Side-chain replacements in a minibinder against acylphosphatase

A tyrosine, set in a helix studded with arginines, is the landmark of this site on a Planctomycetota acylphosphatase. The binder is a helical miniprotein of 91 residues. All structures and outcomes here are computed, not measured in an assay.

Target: MMRRRLIYHGRVQGVGFRYTVRSIARRHAVIGWVKNLPEGTVELVVEAEAAEMAGFLADVAARFEGHIDSTDDLSPGDEPLSGFSIRH

Starting binder: LIKKLLKKLRKLVKKLRKLVNKYVGQGDYGDEAFAEVYAVMDQAIAVAEEIIEEGANEAEENELEALMDEAQDLHNKMYFGHKRYKKALAQ

A model of the two together, with the target as the first chain:
Amino acid sequence: MMRRRLIYHGRVQGVGFRYTVRSIARRHAVIGWVKNLPEGTVELVVEAEAAEMAGFLADVAARFEGHIDSTDDLSPGDEPLSGFSIRH
Amino acid sequence: LIKKLLKKLRKLVKKLRKLVNKYVGQGDYGDEAFAEVYAVMDQAIAVAEEIIEEGANEAEENELEALMDEAQDLHNKMYFGHKRYKKALAQ
Repeated sequence: MMRRRLIYHGRVQGVGFRYTVRSIARRHAVIGWVKNLPEGTVELVVEAEAAEMAGFLADVAARFEGHIDSTDDLSPGDEPLSGFSIRH
Repeated sequence: LIKKLLKKLRKLVKKLRKLVNKYVGQGDYGDEAFAEVYAVMDQAIAVAEEIIEEGANEAEENELEALMDEAQDLHNKMYFGHKRYKKALAQ
């Protein structure tokens, strides 16, 4: 099990990013959440086995190619996670 | 409730399709055209999130995914056209 905390930059709010990430998460064995941040970015916290993590993140990147300008990889927290949700 | 929300989403995607086809056909990727498309996309996203919160079954989730895939494709036509328009203005 590994946990990643990512900040997506670009045209990522108002384009269904959070919805689509949740939809992709339904097809992978991942848990976590996705949230819009006030500065116009999107924060993703996701936990999965390494192979599922790689597949999940690849699917997100492919779906939003041309929208994502950059991605920050931050230190993940240790909060308990359950299911996959959209946070506000 | 979810049947009503899906009906509303279908109408929003139809509206989005009509707007995007109009503006793409006119070659209009300006700020107002993009803002109008964005507003309809924002409404569609809100309805999609409401369907998720209500707890759609698998068939309802599949239709939701298909509608939002189309909505995103339509929005992307305007988004990338608008991006090119803004770049051209910056020359």

Each mutant is built on and compared with the incumbent, the best design so far. At first that is the starting binder, which cannot be placed reliably on the target.

The first mutant changes glutamate 61 to glutamine and glutamate 65 to asparagine, in the binder's third helix. Predicted affinity is diminished versus the incumbent. Removing acids may be unhelpful against so basic a site, but there is no dependable pose to confirm it.

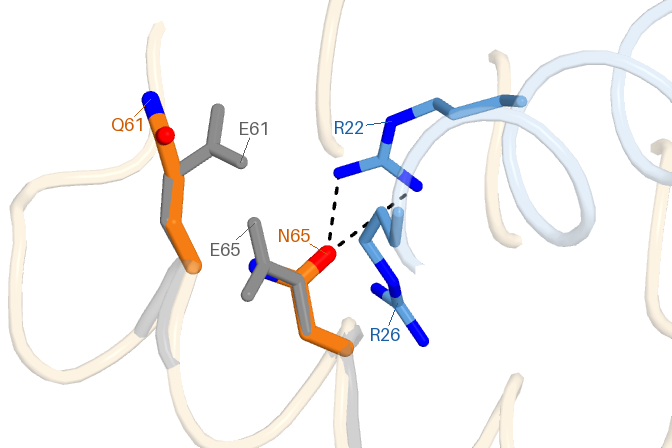
Glutamate 61 to glutamine and glutamate 65 to asparagine, old binder overlaid on the new pose, with old side chains gray, new ones orange and target Arg22 and Arg26 blue. Only one of the repeated predictions is pictured each time, with dashes for its possible hydrogen bonds; only those that persist from model to model count as bonds in the text.

Next comes isoleucine 52 to lysine, in the second helix. With this replacement, the binder is expected to underperform the incumbent. Its placement stays uncertain, so contacts offer no explanation.

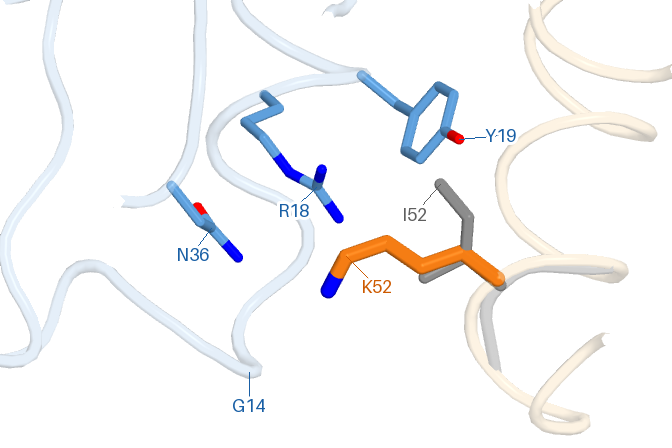
Isoleucine 52 to lysine near target Arg18 and Tyr19, old binder overlaid on the new pose.

Glutamate 49 to tyrosine lies a turn earlier. Against the target, this mutant is predicted to perform worse than the incumbent. Again an acid is gone, and again there is no trustworthy interface to inspect.

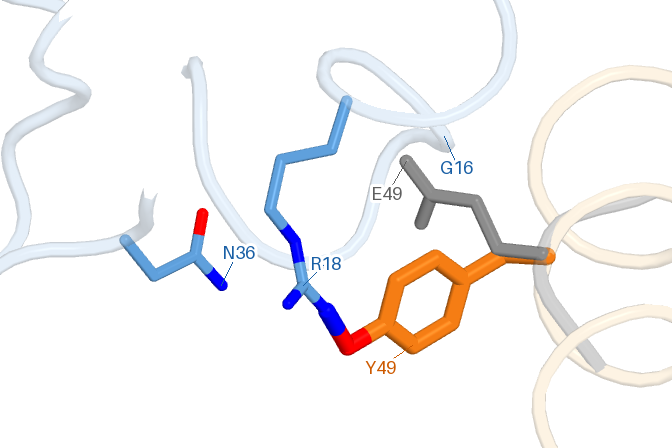
Glutamate 49 to tyrosine near target Arg18 and Asn36, old binder overlaid on the new pose.

Tyrosine 38 to glutamine, in the second helix, comes with asparagine 76 to glutamine, in the third; neither original has assignable contacts. Predicted affinity is greatly improved, and this becomes the incumbent. The binder now docks convincingly, with Gln38 hydrogen-bonding to target Arg11 and the Gly14 backbone, and Gln76 resting against target His67. Gripping these separate loops probably fixes its orientation, though the credit belongs to the pair.

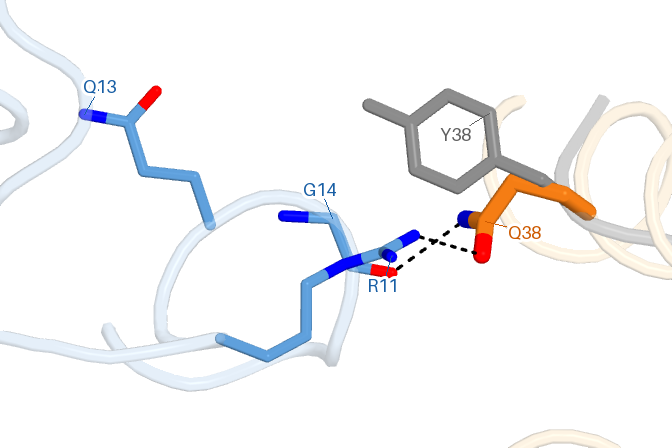
Tyrosine 38 to glutamine beside target Arg11, Gln13 and Gly14.

Tyrosine 79 to phenylalanine takes the hydroxyl off a third-helix ring lying against target Arg11 and His67. As long as it is included, the binder is expected to fall far behind the incumbent. Phe79 keeps only Arg11, and hydrogen bonds disappear from binder Gln38 to target Arg11 and from binder Lys83 to the target's Gly66 backbone. The hydroxyl may help organize this polar corner.

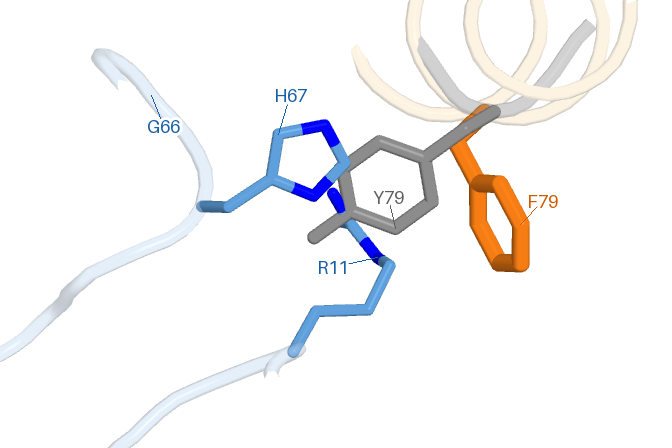
Tyrosine 79 to phenylalanine beside target Arg11, Gly66 and His67.

Glutamine 72 to valine alters a third-helix residue that hydrogen-bonds to target Thr20 and leans on Arg63 and Phe64. The modelled mutant performs far worse. Valine only grazes Thr20, and distant contacts with target Arg11 and Arg26 loosen. It seems too short for this gap and has no amide to offer.

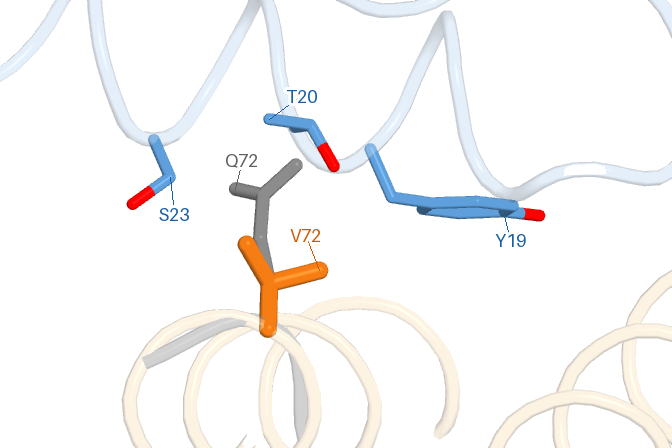
Glutamine 72 to valine near target Tyr19, Thr20 and Ser23, old binder overlaid on the new pose.

Aspartate 69 to serine, a turn earlier, replaces a salt-bridge partner of target Arg63. Computed affinity improves, and the serine is carried forward. It merely brushes Arg63, while binder Met41 gains contact with target Val15. The helices may settle a little differently, but the local contacts do not explain the gain.

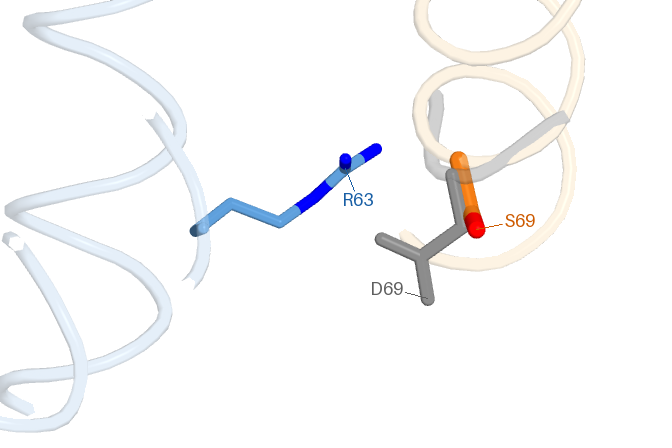
Aspartate 69 to serine beside target Arg63.

Glutamine 38 to isoleucine puts a hydrocarbon where the amide bonds to target Arg11 and Gly14. A binder carrying it is predicted to trail the incumbent badly. No reliable pose remains, which suggests that those hydrogen bonds anchor the complex.

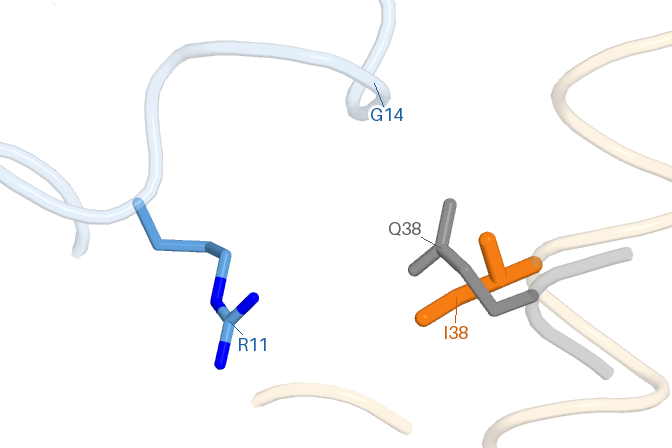
Glutamine 38 to isoleucine with target Arg11 and Gly14.

Leucine 64 to serine shrinks a third-helix side chain that lies against target Tyr19. This mutant performs better in the prediction and becomes the incumbent. Ser64 hydrogen-bonds to Tyr19, binder Ala48 and Glu65 close around that ring, and Glu65 bonds to target Ser23, although binder Lys83 releases target Gly66. A small polar residue probably lets the tyrosine nestle between the helices.

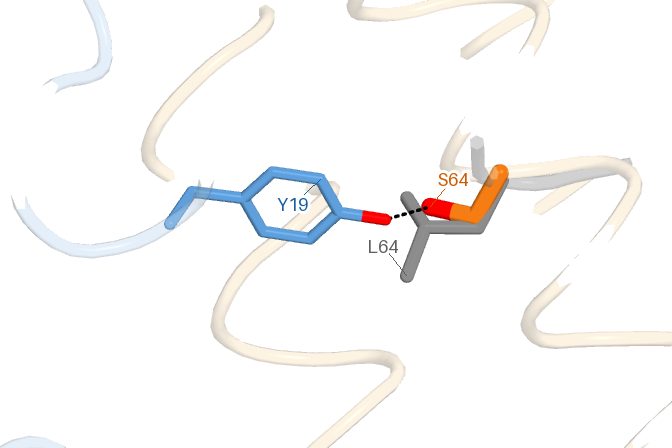
Leucine 64 to serine beside target Tyr19.

Tyrosine 79 to arginine exchanges the ring touching target Arg11 and His67 for a flexible cation. Predicted affinity drops sharply. The binder can no longer be placed with confidence, plausibly because the ring's packing is lost and the new charge repels Arg11.

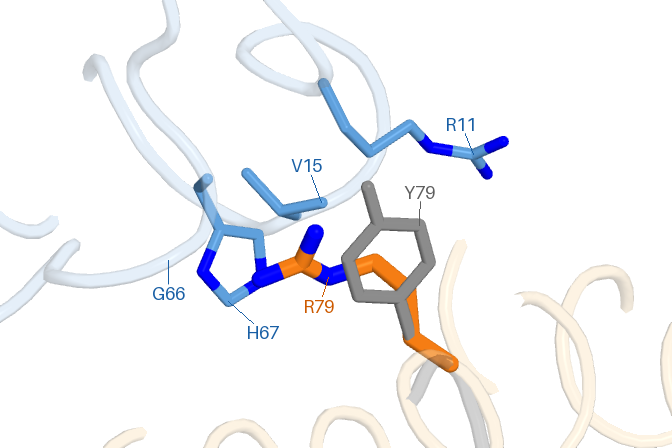
Tyrosine 79 to arginine near target Arg11 and His67, mutant overlaid on the earlier pose.

Glutamate 49 to tyrosine and glutamate 61 to glutamine now come together. Glu49 forms a salt bridge with target Arg18 and touches Ile86, while Glu61 pairs with target Arg22 and Arg26. With both replacements, the binder is expected to lag far behind. Tyr49 lies against target Arg18, Tyr19 and Ile86, but the salt bridges give way to hydrogen bonds with Arg18 and Arg22. Lost charge pairing is the likely cost, though it cannot be apportioned.

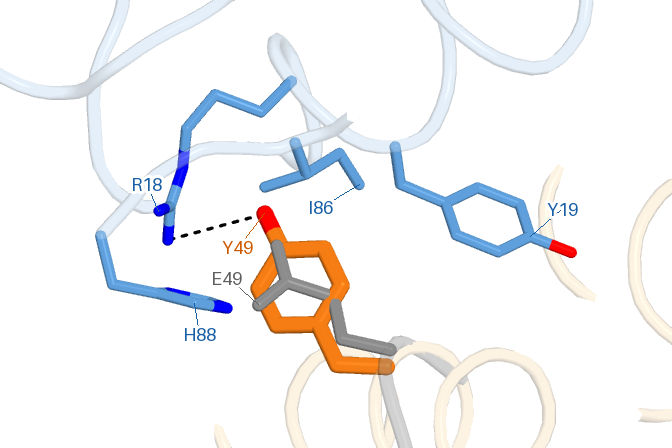
Glutamate 49 to tyrosine beside target Arg18, Tyr19 and Ile86.

Serine 64 to glutamate swaps the hydroxyl bonded to target Tyr19 for a longer acid. Against the target, the mutant is predicted to fare far worse. Glu64 reaches target Arg22, but binder Ile45 leaves target Val15 and Gly16, and binder Glu49 leaves Ile86. Despite new contacts around binder residues 75 to 83, the extra bulk seems to unseat the second helix.

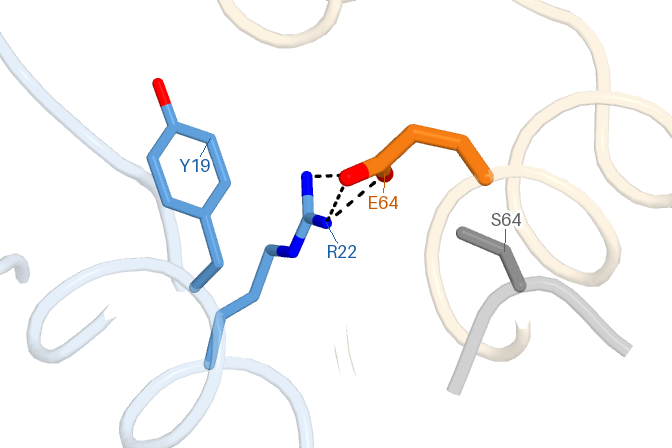
Serine 64 to glutamate beside target Tyr19 and Arg22.

Alanine 48 to methionine enlarges a second-helix residue that also touches target Tyr19. Modelled affinity is greatly diminished. Methionine still meets the ring, but contacts with target Arg26, Ile86 and His88 are lost, as though it wedges the partners apart.

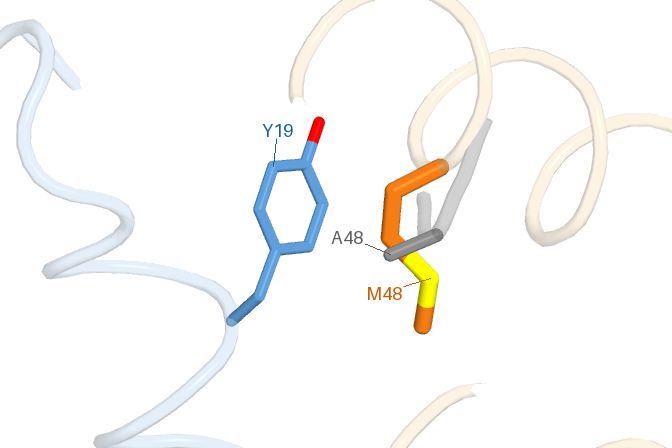
Alanine 48 to methionine beside target Tyr19.

Glutamate 49 to aspartate is paired with glutamate 65 to tryptophan. Glu49 engages target Arg18 and Ile86; Glu65 contacts target Tyr19 and Ser23 and forms salt bridges with Arg26 and Arg27. With this pair, the binder is expected to underperform by a wide margin. Asp49 keeps Arg18 but loses Ile86, while Trp65 lies across target Tyr19, Arg22 and Arg26 without polar bonds. Shorter reach, lost charge or both may be responsible.

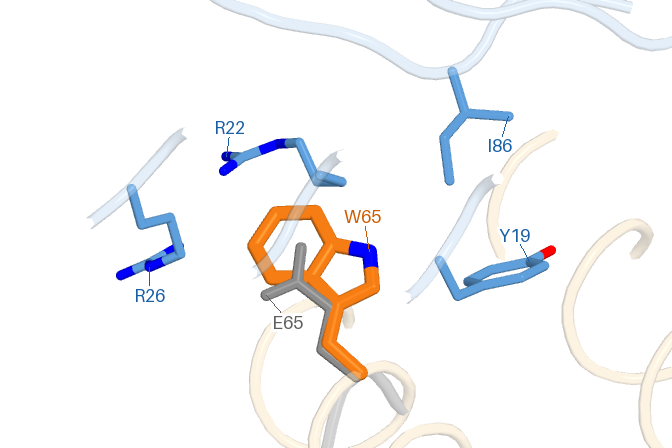
Glutamate 65 to tryptophan near target Tyr19, Arg22 and Arg26, old binder overlaid on the new pose.

Aspartate 73 to tryptophan and histidine 75 to glutamine both lie in the third helix. Asp73 pairs with target Arg63, whereas His75 only skims target Arg11, Gly14 and Val15. The computed mutant performs worse than the incumbent. Gln75 bonds to the Gly14 backbone and meets Val15, but Trp73 finds no lasting partner, and binder Ser69 and Gln76 lose hydrogen bonds to Arg63. The losses around that arginine probably outweigh the gains.

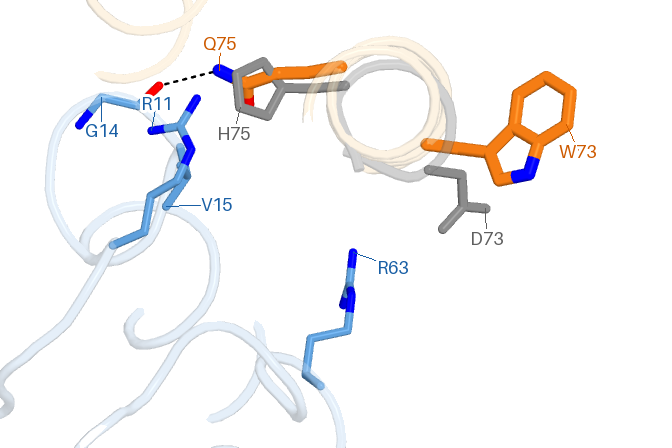
Aspartate 73 to tryptophan and histidine 75 to glutamine with target Gly14, Val15 and Arg63.

Glutamine 38 to methionine accompanies glutamine 72 to tyrosine. Gln38 bonds to target Arg11 and Gly14, and Gln72 by now to target Thr20, Arg63 and the Gly16 backbone. Predicted affinity falls steeply. The docking becomes uncertain, consistent with the earlier cost of removing either amide alone.

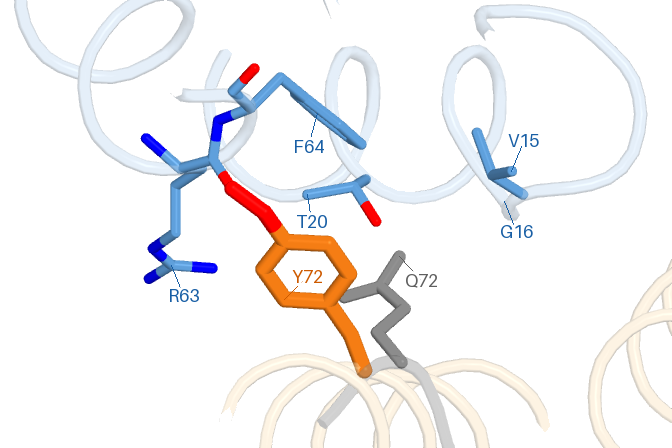
Glutamine 72 to tyrosine with target Gly16, Thr20 and Arg63.

Phenylalanine 34 to tyrosine adds a hydroxyl to a second-helix ring resting on target Arg11. With it, the binder is expected to track the incumbent closely. A hydrogen bond to Arg11 replaces the packing, apparently an even trade, and Phe34 stays.

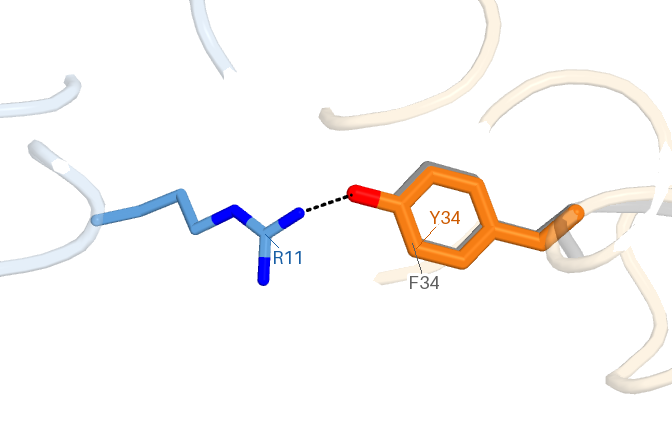
Phenylalanine 34 to tyrosine beside target Arg11.

Glutamine 38 to serine and tyrosine 79 to glutamate alter partners of target Arg11 that also reach Gly14 and His67, respectively. Against the target, this mutant is predicted to do far worse. It has no convincing pose; serine is probably too short to stand in for glutamine, and an acid may be no substitute for the ring.

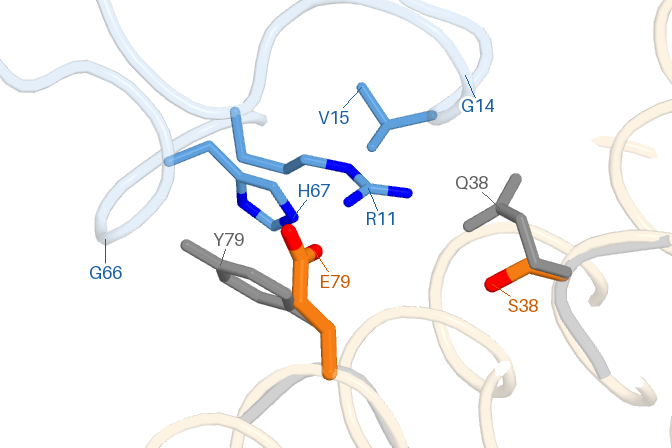
Glutamine 38 to serine and tyrosine 79 to glutamate near target Arg11, Gly14 and His67, mutant overlaid on the earlier pose.

The best design overall, predicted to bind far better than the start, carries tyrosine 38 to glutamine, leucine 64 to serine, aspartate 69 to serine and asparagine 76 to glutamine.

Final binder: LIKKLLKKLRKLVKKLRKLVNKYVGQGDYGDEAFAEVQAVMDQAIAVAEEIIEEGANEAEENESEALMSEAQDLHQKMYFGHKRYKKALAQ

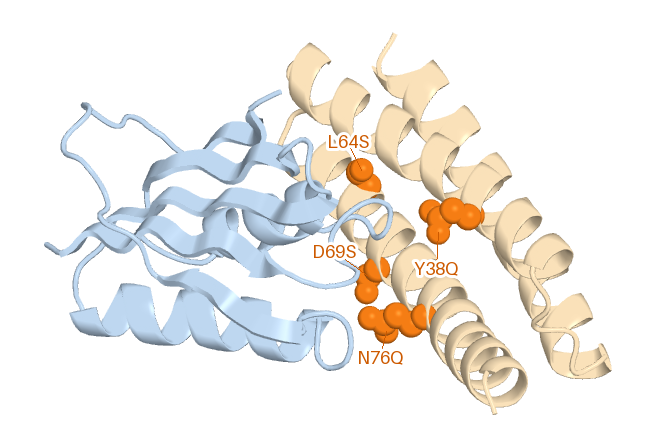
The final complex, target pale blue and binder pale orange, with side chains that differ from the start as orange spheres.

The predictions favor a binder that leaves room for target Tyr19, with alanine at 48 and serine at 64; the larger residues tried there fare worse, even one that gains a salt bridge. Around that ring they favor glutamates at binder positions 49, 61 and 65, facing target Arg18, Arg22, Arg26 and Arg27, although this evidence comes mostly from paired replacements. Charge pairing has its limits: beside target Arg63, the preferred design keeps aspartate at 73 but takes serine at 69.

Toward the target's loops, the predictions favor glutamines at binder positions 38 and 72, long enough to hydrogen-bond to backbone and side chains alike, and tyrosine at 79 with its hydroxyl intact. Binder Gln76 joins that ring against target His67, and position 34 accepts phenylalanine or tyrosine. The things to avoid are crowding Tyr19, stripping the acids that face the arginine-rich helix, and trading the amides at 38 and 72 for hydrophobic side chains.